# A nanobody against a GreA/GreB C-terminal domain

The surface covered by this nanobody was a patch of β-strands and adjoining loops, where exposed backbone and aliphatic side chains lay among a few charged residues. It belonged to a transcription elongation factor GreA/GreB C-terminal domain-containing protein from the Parcubacteria group.

Target sequence: MNQTLAHNIQNNSIAIGDWAQVKMPDGSIREFTLASPQEINPSQGKISNESPIGKALWGHVAGDICQYRVGPNSRELLILQVKKA

Starting nanobody: QVQLQESGGGLVQAGGSLRLSCAASGRNFRSYAYGWFRQAPGTEREFVAAIAWLFGVTYYADSVKGRFTISIDKAKNTVYLQMNSLKPEDTAVYYCAAGKRVFGPGGYVYWGQGTQVTVSS

A model of the two together, with the target as the first chain:
Amino acid sequence: MNQTLAHNIQNNSIAIGDWAQVKMPDGSIREFTLASPQEINPSQGKISNESPIGKALWGHVAGDICQYRVGPNSRELLILQVKKA
Amino acid sequence: QVQLQESGGGLVQAGGSLRLSCAASGRNFRSYAYGWFRQAPGTEREFVAAIAWLFGVTYYADSVKGRFTISIDKAKNTVYLQMNSLKPEDTAVYYCAAGKRVFGPGGYVYWGQGTQVTVSS
């Protein structure tokens, strides 16, 4: 019975407290943590799951290409790595 | 909504080369990752190589590293798989696929019909 491996694969999706390294559209690499309201600090990459990038990261895993909005335009990011809290 | 059409398959002698093409079109096709997969009779479909359209990042299965190269010609909206130093064990139906996940399990949603590659001894 392989339930441990299957469950561990699903547990890698990004949720509150999790850290992600991403490749941005300009080619730069950025790091973000989805933070609870008390811990939000955008200058340190601690962002709300309601922000455009936070919404894009929520529920995704390493390897995903995610879309987020900048005004009327959509942009993409690539999730390179996820660390669970 | 993404449409994929493979071409370039055929019969080739061991040690030879072949280039597969995958023409991509449809809604938002430039925002996807593109992969090549292959399947021989009686086996599971096997990942071969992938490239992210926007980012250019590539990934290869260990069995093809150094022999196969994935690339994109953005002007022609075409993904290529250059296969060099072909071996009989490379014989398979090759599929082009598109999805939102460059690496890791799952993520490929759109698939071509496949093109046969046969490598003779």

Nothing was measured in a lab: the structures were predicted, and each effect was judged from the model's assessment of the interface. Numbering is sequential along each chain and follows no antibody scheme.

In the starting design, the first baseline, CDR3 residues Lys100 and Val102 paired their backbones with those of target Ile65 and Gly63. Between them, Arg101 formed a salt bridge with target Asp64, while binder Phe103 lay against target Ala62, Gly63 and Leu80. Phe55 in CDR2 rested on target Lys23, Glu76, Leu77 and Leu78, and Ser31 in CDR1 also met Glu76.

## Round 1: F103R

With F103R in CDR3, the nanobody was predicted to bind more tightly, and this became the baseline. Arginine gave up the ring's packing against target Ala62, Gly63 and Leu80, only grazing Ala62. Elsewhere, the backbone of binder Phe55 gained a hydrogen bond to target Lys23, and binder Val102 lost contact with target Ile65. The local contacts did not explain the gain, though attraction to nearby target Asp64 may have contributed.

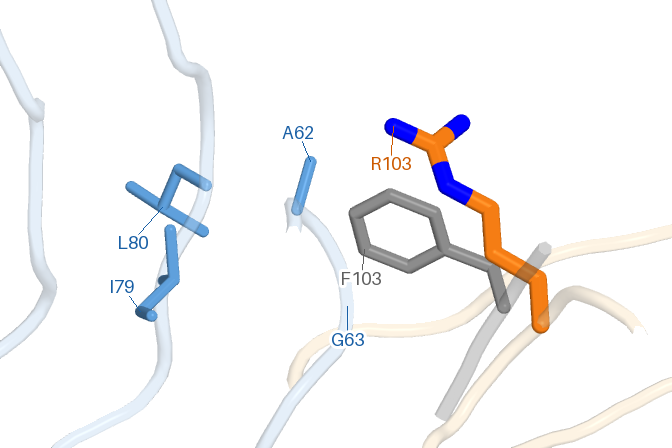
F103R beside target Ala62, Gly63 and Leu80, with the old side chain gray, the new one orange and target residues blue. Only one of the repeated predictions is pictured each time, with dashes for its possible hydrogen bonds; the text goes by what most predictions agree on, which may be fewer bonds.

## Round 2: R101I

R101I, also in CDR3, was strongly disfavored by the calculation and was dropped. Arginine had leaned on target Val61 and paired with Asp64, whereas isoleucine only brushed Gly63 and Asp64. A short hydrocarbon cannot replace a salt bridge, and that loss probably outweighed a new contact between binder Val102 and target Gly63.

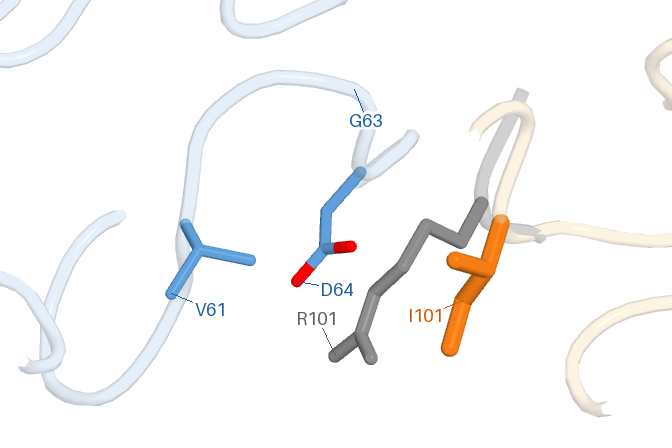
R101I with target Val61, Gly63 and Asp64.

## Round 3: R103E

Reversing a CDR3 charge with R103E made the design far less likely to bind, by the model, so Arg103 stayed. The light touch on target Ala62 gave way to no lasting contact, although binder Val102 again settled against target Gly63. So small a change in packing suggested an electrostatic cause, perhaps repulsion between the glutamate and target Asp64.

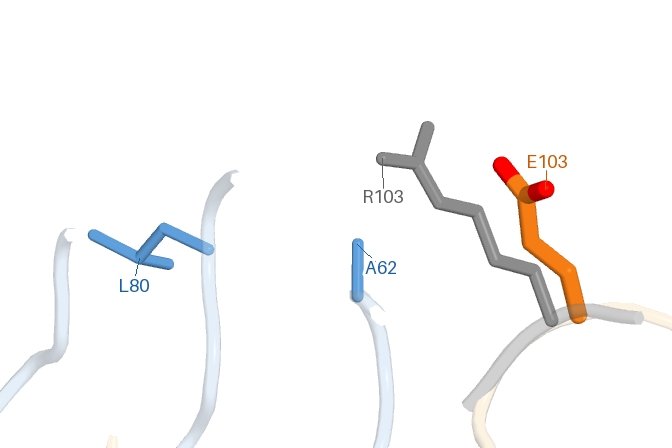
R103E with target Ala62 and Leu80.

## Round 4: S31T and A33L

The CDR1 pair S31T and A33L was computed to be unfavorable, and neither was kept. Threonine met target Glu76 as serine had. Leucine pressed against target Ile65, which alanine had scarcely reached, and binder Val102 gained contact with target Gly63. The added packing left the decline unexplained, though the larger leucine may have crowded the neighboring loops.

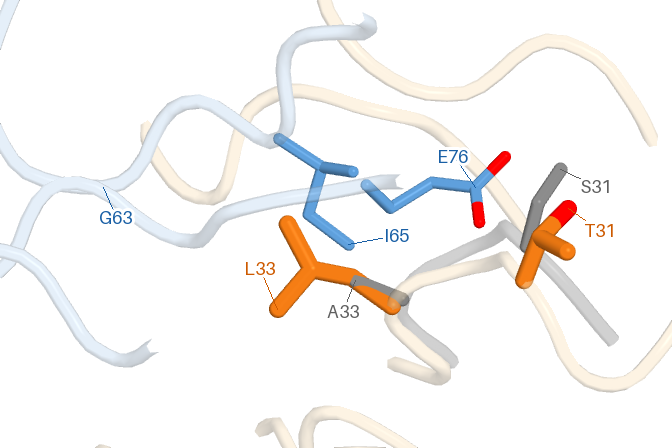
S31T and A33L near target Gly63, Ile65 and Glu76.

## Round 5: F55Y and R101A

Combining F55Y in CDR2 with R101A in CDR3 gave a design predicted to bind much more weakly, and the baseline stood. The model could not place this variant reliably, so its contacts were unknown. Binder Phe55 had covered target Lys23, Met24 and Glu76 through Leu78. Alanine could not have kept the salt bridge to target Asp64, a likely cause given round 2, but the tyrosine may also have cost something.

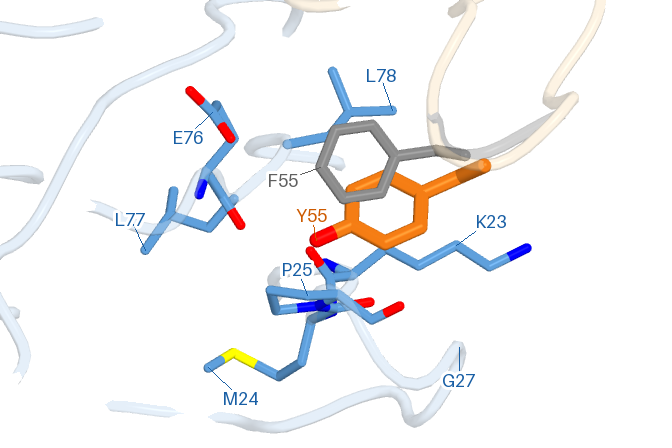
F55Y laid onto the earlier design's pose, near target Lys23, Met24, Glu76 and Leu78.

## Round 6: S31T and V102I

The calculation favored S31T together with V102I, and both entered the baseline. Binder Thr31 kept the contact with target Glu76. In CDR3, Ile102 preserved the backbone hydrogen bond to target Gly63 and now also fitted against that residue. Isoleucine retains valine's β-branching, which suits an extended backbone, and its extra carbon may have improved the fit. Neither edit was tested alone, so the credit belonged to the pair.

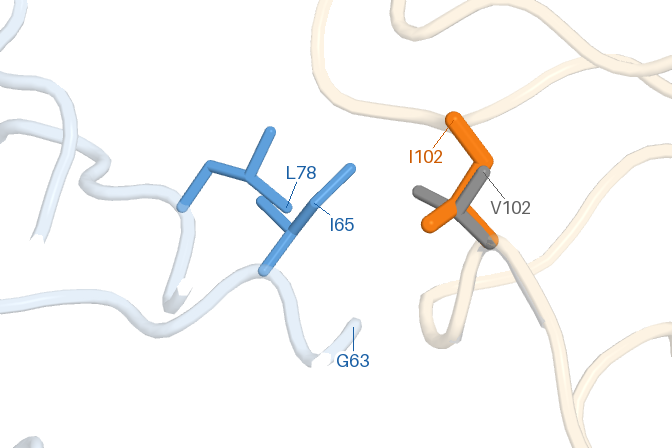
V102I with target Gly63, Ile65 and Leu78.

## Round 7: F55H and R103Y

F55H in CDR2 and R103Y in CDR3 made the nanobody more likely to bind, by the model, and both were carried forward. Histidine lost phenylalanine's contact with target Met24 but kept the rest, including the bond to Lys23, and added a hydrogen bond to the backbone of Glu76. Tyrosine put a ring back against target Ala62, Gly63 and Leu80, and hydrogen-bonded to the Leu80 backbone.

Binder Lys100 and Ile102 also gained packing with target Ile65 and Leu78, respectively, while binder Arg101 lay less closely against target Asp64 but kept its salt bridge. Both new rings could cover surface while satisfying exposed backbone, a plausible reason for their joint gain.

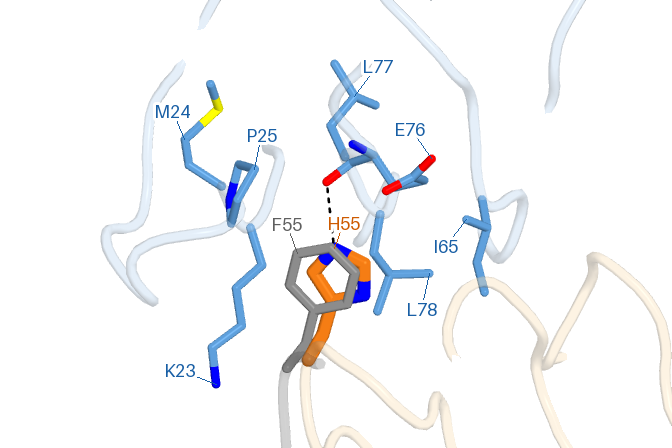
F55H among target Lys23, Met24, Glu76, Leu77 and Leu78.

## Round 8: L54I and V57I

The CDR2 edits L54I and V57I were predicted to weaken binding and were set aside. Binder residue 54 added target Glu76 to its contact with Pro25, and binder residue 57 added target Lys23 to Leu78 and Leu80. However, binder Ile102 came away from target Leu78, so the reshaped CDR2 may have gained its contacts at the expense of CDR3.

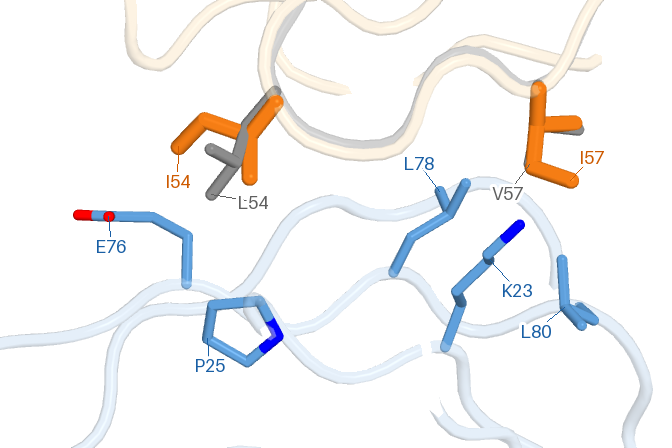
L54I and V57I with target Lys23, Pro25, Glu76, Leu78 and Leu80.

## Round 9: I102V and Y103F

Restoring the original CDR3 through I102V and Y103F was disfavored by the calculation, leaving the baseline in place. Valine kept the backbone bond and the contact with target Leu78, but its other packing moved from Gly63 to Ile65. Phenylalanine, lacking the hydroxyl, lost both hydrogen bonding and packing with target Leu80. Binder Lys100 also lost its packing with target Ile65, while binder Arg101 gained target Gly63. The result suggested a useful role for the hydroxyl without isolating it.

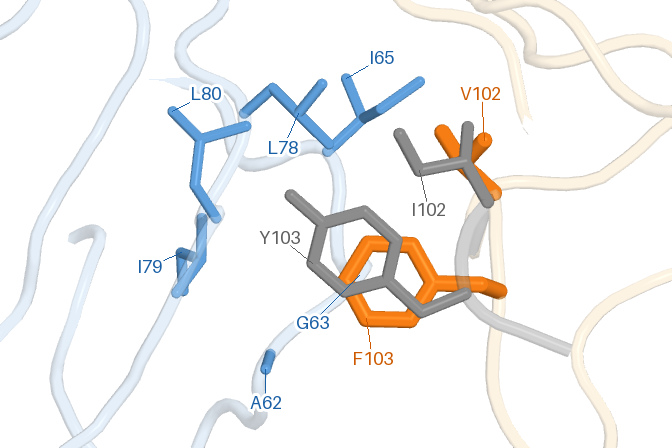
I102V and Y103F near target Ala62, Gly63, Ile65, Leu78 and Leu80.

## Round 10: R101L and I102D

R101L with I102D was computed to be highly unfavorable, and the pair was discarded. No dependable arrangement of the complex emerged. Leucine could not reproduce the salt bridge to target Asp64, and aspartate brought a negative charge to a CDR3 position that had faced target Gly63 and Leu78. Either change might have been enough.

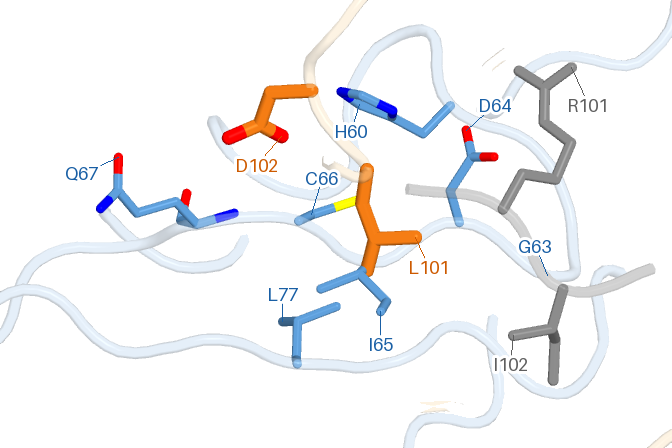
R101L and I102D laid onto the earlier design's pose, near target Gly63, Asp64 and Ile65.

## Round 11: Y103W

With the larger ring of Y103W, the design was predicted to bind more weakly, and tyrosine was retained. Tryptophan still covered target Ala62 and Gly63, but it hydrogen-bonded to the backbone of Ala62 and no longer engaged Leu80. Binder Ile102 also lost target Leu78. The shape of the ring and the placement of its donor seemed to matter more than its area.

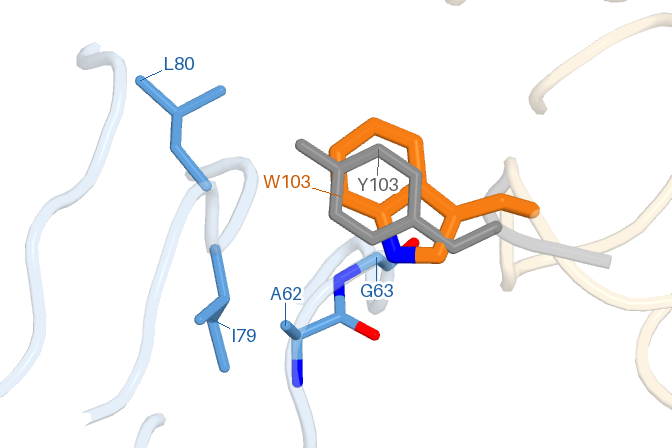
Y103W beside target Ala62, Gly63, Ile79 and Leu80.

## Round 12: A33K and R101Y

By the model, A33K in CDR1 plus R101Y in CDR3 left the nanobody far less likely to bind, and neither was adopted. Its position on the target was too uncertain for contacts to be read. Tyrosine removed the charge that had paired with target Asp64, while lysine put a long, charged chain where alanine had skimmed the hydrophobic target Ile65. Both were plausible liabilities.

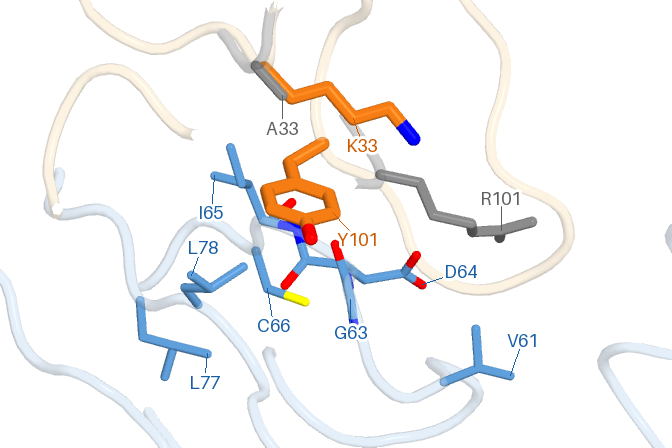
A33K and R101Y laid onto the earlier design's pose, near target Val61, Asp64 and Ile65.

## Round 13: V57M

The calculation strongly disfavored V57M in CDR2, so valine stayed. Methionine kept the contacts with target Leu78 and Leu80 and extended to Lys23. Although binder Arg101 gained target Gly63, binder His55 lost its backbone bond to Lys23, and binder Lys100 and Tyr103 lost their packing with target Ile65 and Leu80. As in round 8, extra bulk at this position appeared to unsettle the rest of the interface.

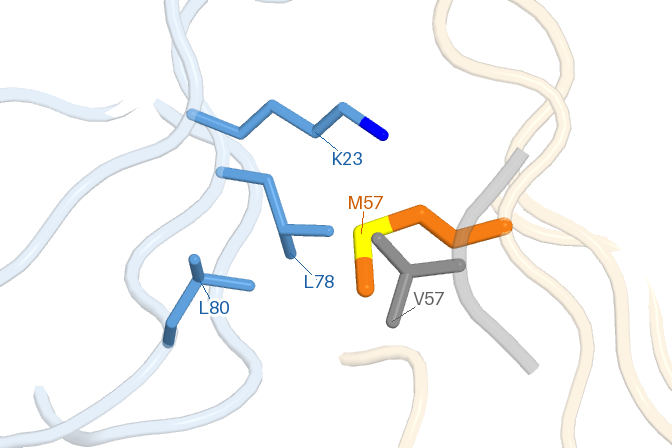
V57M with target Lys23, Leu78 and Leu80.

## Round 14: H55K and Y103M

Exchanging rings for flexible chains through H55K and Y103M gave much weaker predicted binding, and the baseline was unchanged. The model found no trustworthy placement for the variant. Methionine lacked the hydroxyl that had reached the backbone of target Leu80, and lysine would have brought a positive charge near target Lys23, but their effects could not be separated.

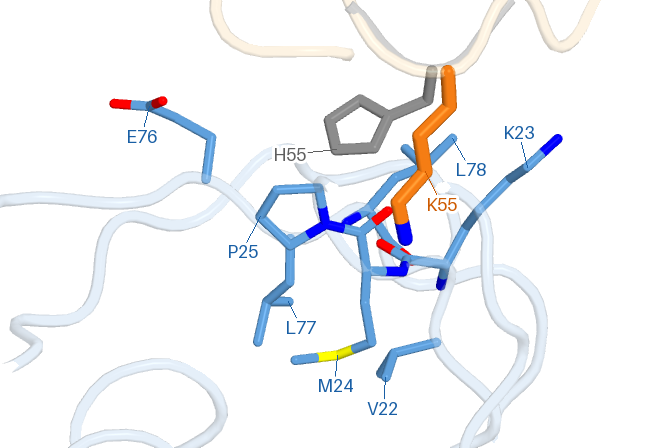
H55K laid onto the earlier design's pose, near target Lys23, Glu76, Leu77 and Leu78.

## Round 15: Y32E and Y103Q

Y32E in CDR1 and Y103Q in CDR3 were together computed to be very unfavorable and went no further. Here too, the modelled complex was unreliable. Binder Tyr32 had made only glancing contact with target Ile65, though it may have supported the nanobody's own loops. Glutamine could still donate a hydrogen bond, but probably lacked the reach and flat face that tyrosine had offered target Ala62, Gly63 and Leu80.

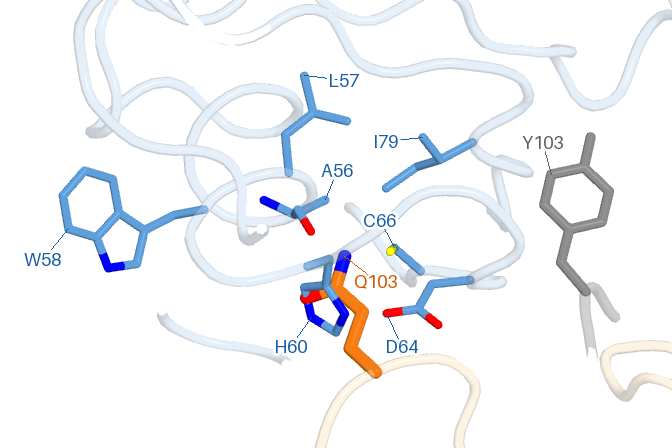
Y103Q laid onto the earlier design's pose, with target Trp58, His60, Asp64 and Ile79.

## Round 16: L54Q

L54Q in CDR2 left predicted binding essentially unchanged, and the baseline kept leucine. Where leucine had rested against target Pro25, glutamine only brushed Pro25 and Glu76. That hydrophobic contact therefore seemed to contribute little.

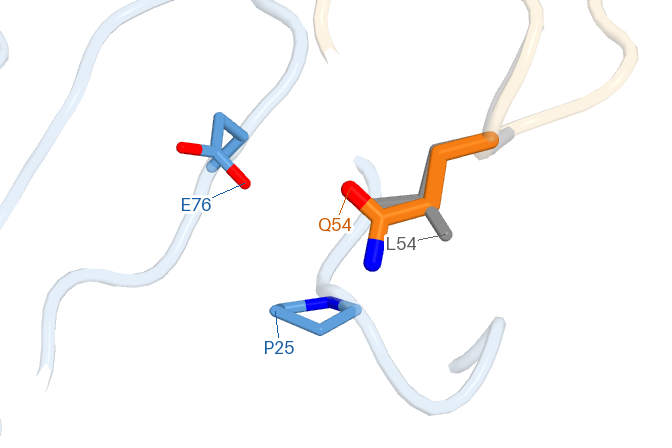
L54Q beside target Pro25 and Glu76.

## Round 17: H55Y

H55Y in CDR2 made the design far less likely to bind, by the model, and histidine was retained. Tyrosine still met target Lys23, Leu77 and Leu78 and hydrogen-bonded to the Glu76 backbone. It lost the packing against Glu76, however, along with the bond from its own backbone to Lys23. Since phenylalanine and histidine had both been accommodated, the longer tyrosine may have pushed the loop out of position.

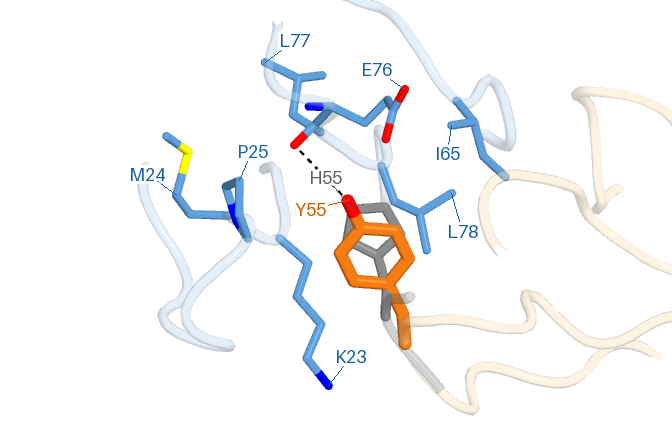
H55Y among target Lys23, Glu76, Leu77 and Leu78.

## The final design and what the target wants

The best design was the baseline set in round 7. It differed from the start by S31T, F55H, V102I and F103Y, and was predicted to bind much more tightly, with a confidently modelled interface.

Final nanobody: QVQLQESGGGLVQAGGSLRLSCAASGRNFRTYAYGWFRQAPGTEREFVAAIAWLHGVTYYADSVKGRFTISIDKAKNTVYLQMNSLKPEDTAVYYCAAGKRIYGPGGYVYWGQGTQVTVSS

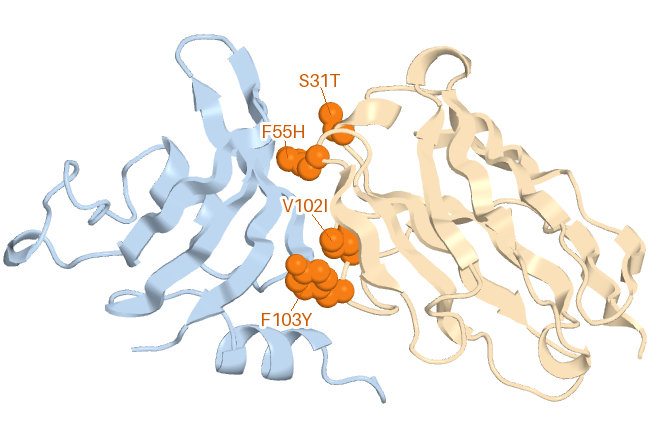
The whole final complex, with the target pale blue, the binder pale orange and the side chains that differ from the start as orange spheres.

The predictions favored a CDR3 whose backbone, at positions 100 and 102, paired with target Ile65 and Gly63, with Arg101 reaching target Asp64. Every variant lacking that arginine fared far worse, including the one that changed nothing else. They also favored polar rings sized to reach the target's backbone: binder His55 at target Glu76, and binder Tyr103 at target Leu80. A ring was not essential at 103, however, since arginine had outperformed phenylalanine there.

Around target Leu78, the calculation preferred branched aliphatic side chains, with a compact Val57 and with Ile102, which arrived alongside Thr31. Binder position 54 accepted either leucine or glutamine.

The binder changes to avoid, by these predictions, were loss of Arg101, glutamate or tryptophan at 103, tyrosine at 55 and methionine at 57. Larger residues at 33, acids at 32 or 102, lysine at 55, and methionine or glutamine at 103 were also disfavored, though only in paired edits. Added contact alone was a poor guide, as several bulkier variants touched more of the target locally while loosening the interface elsewhere.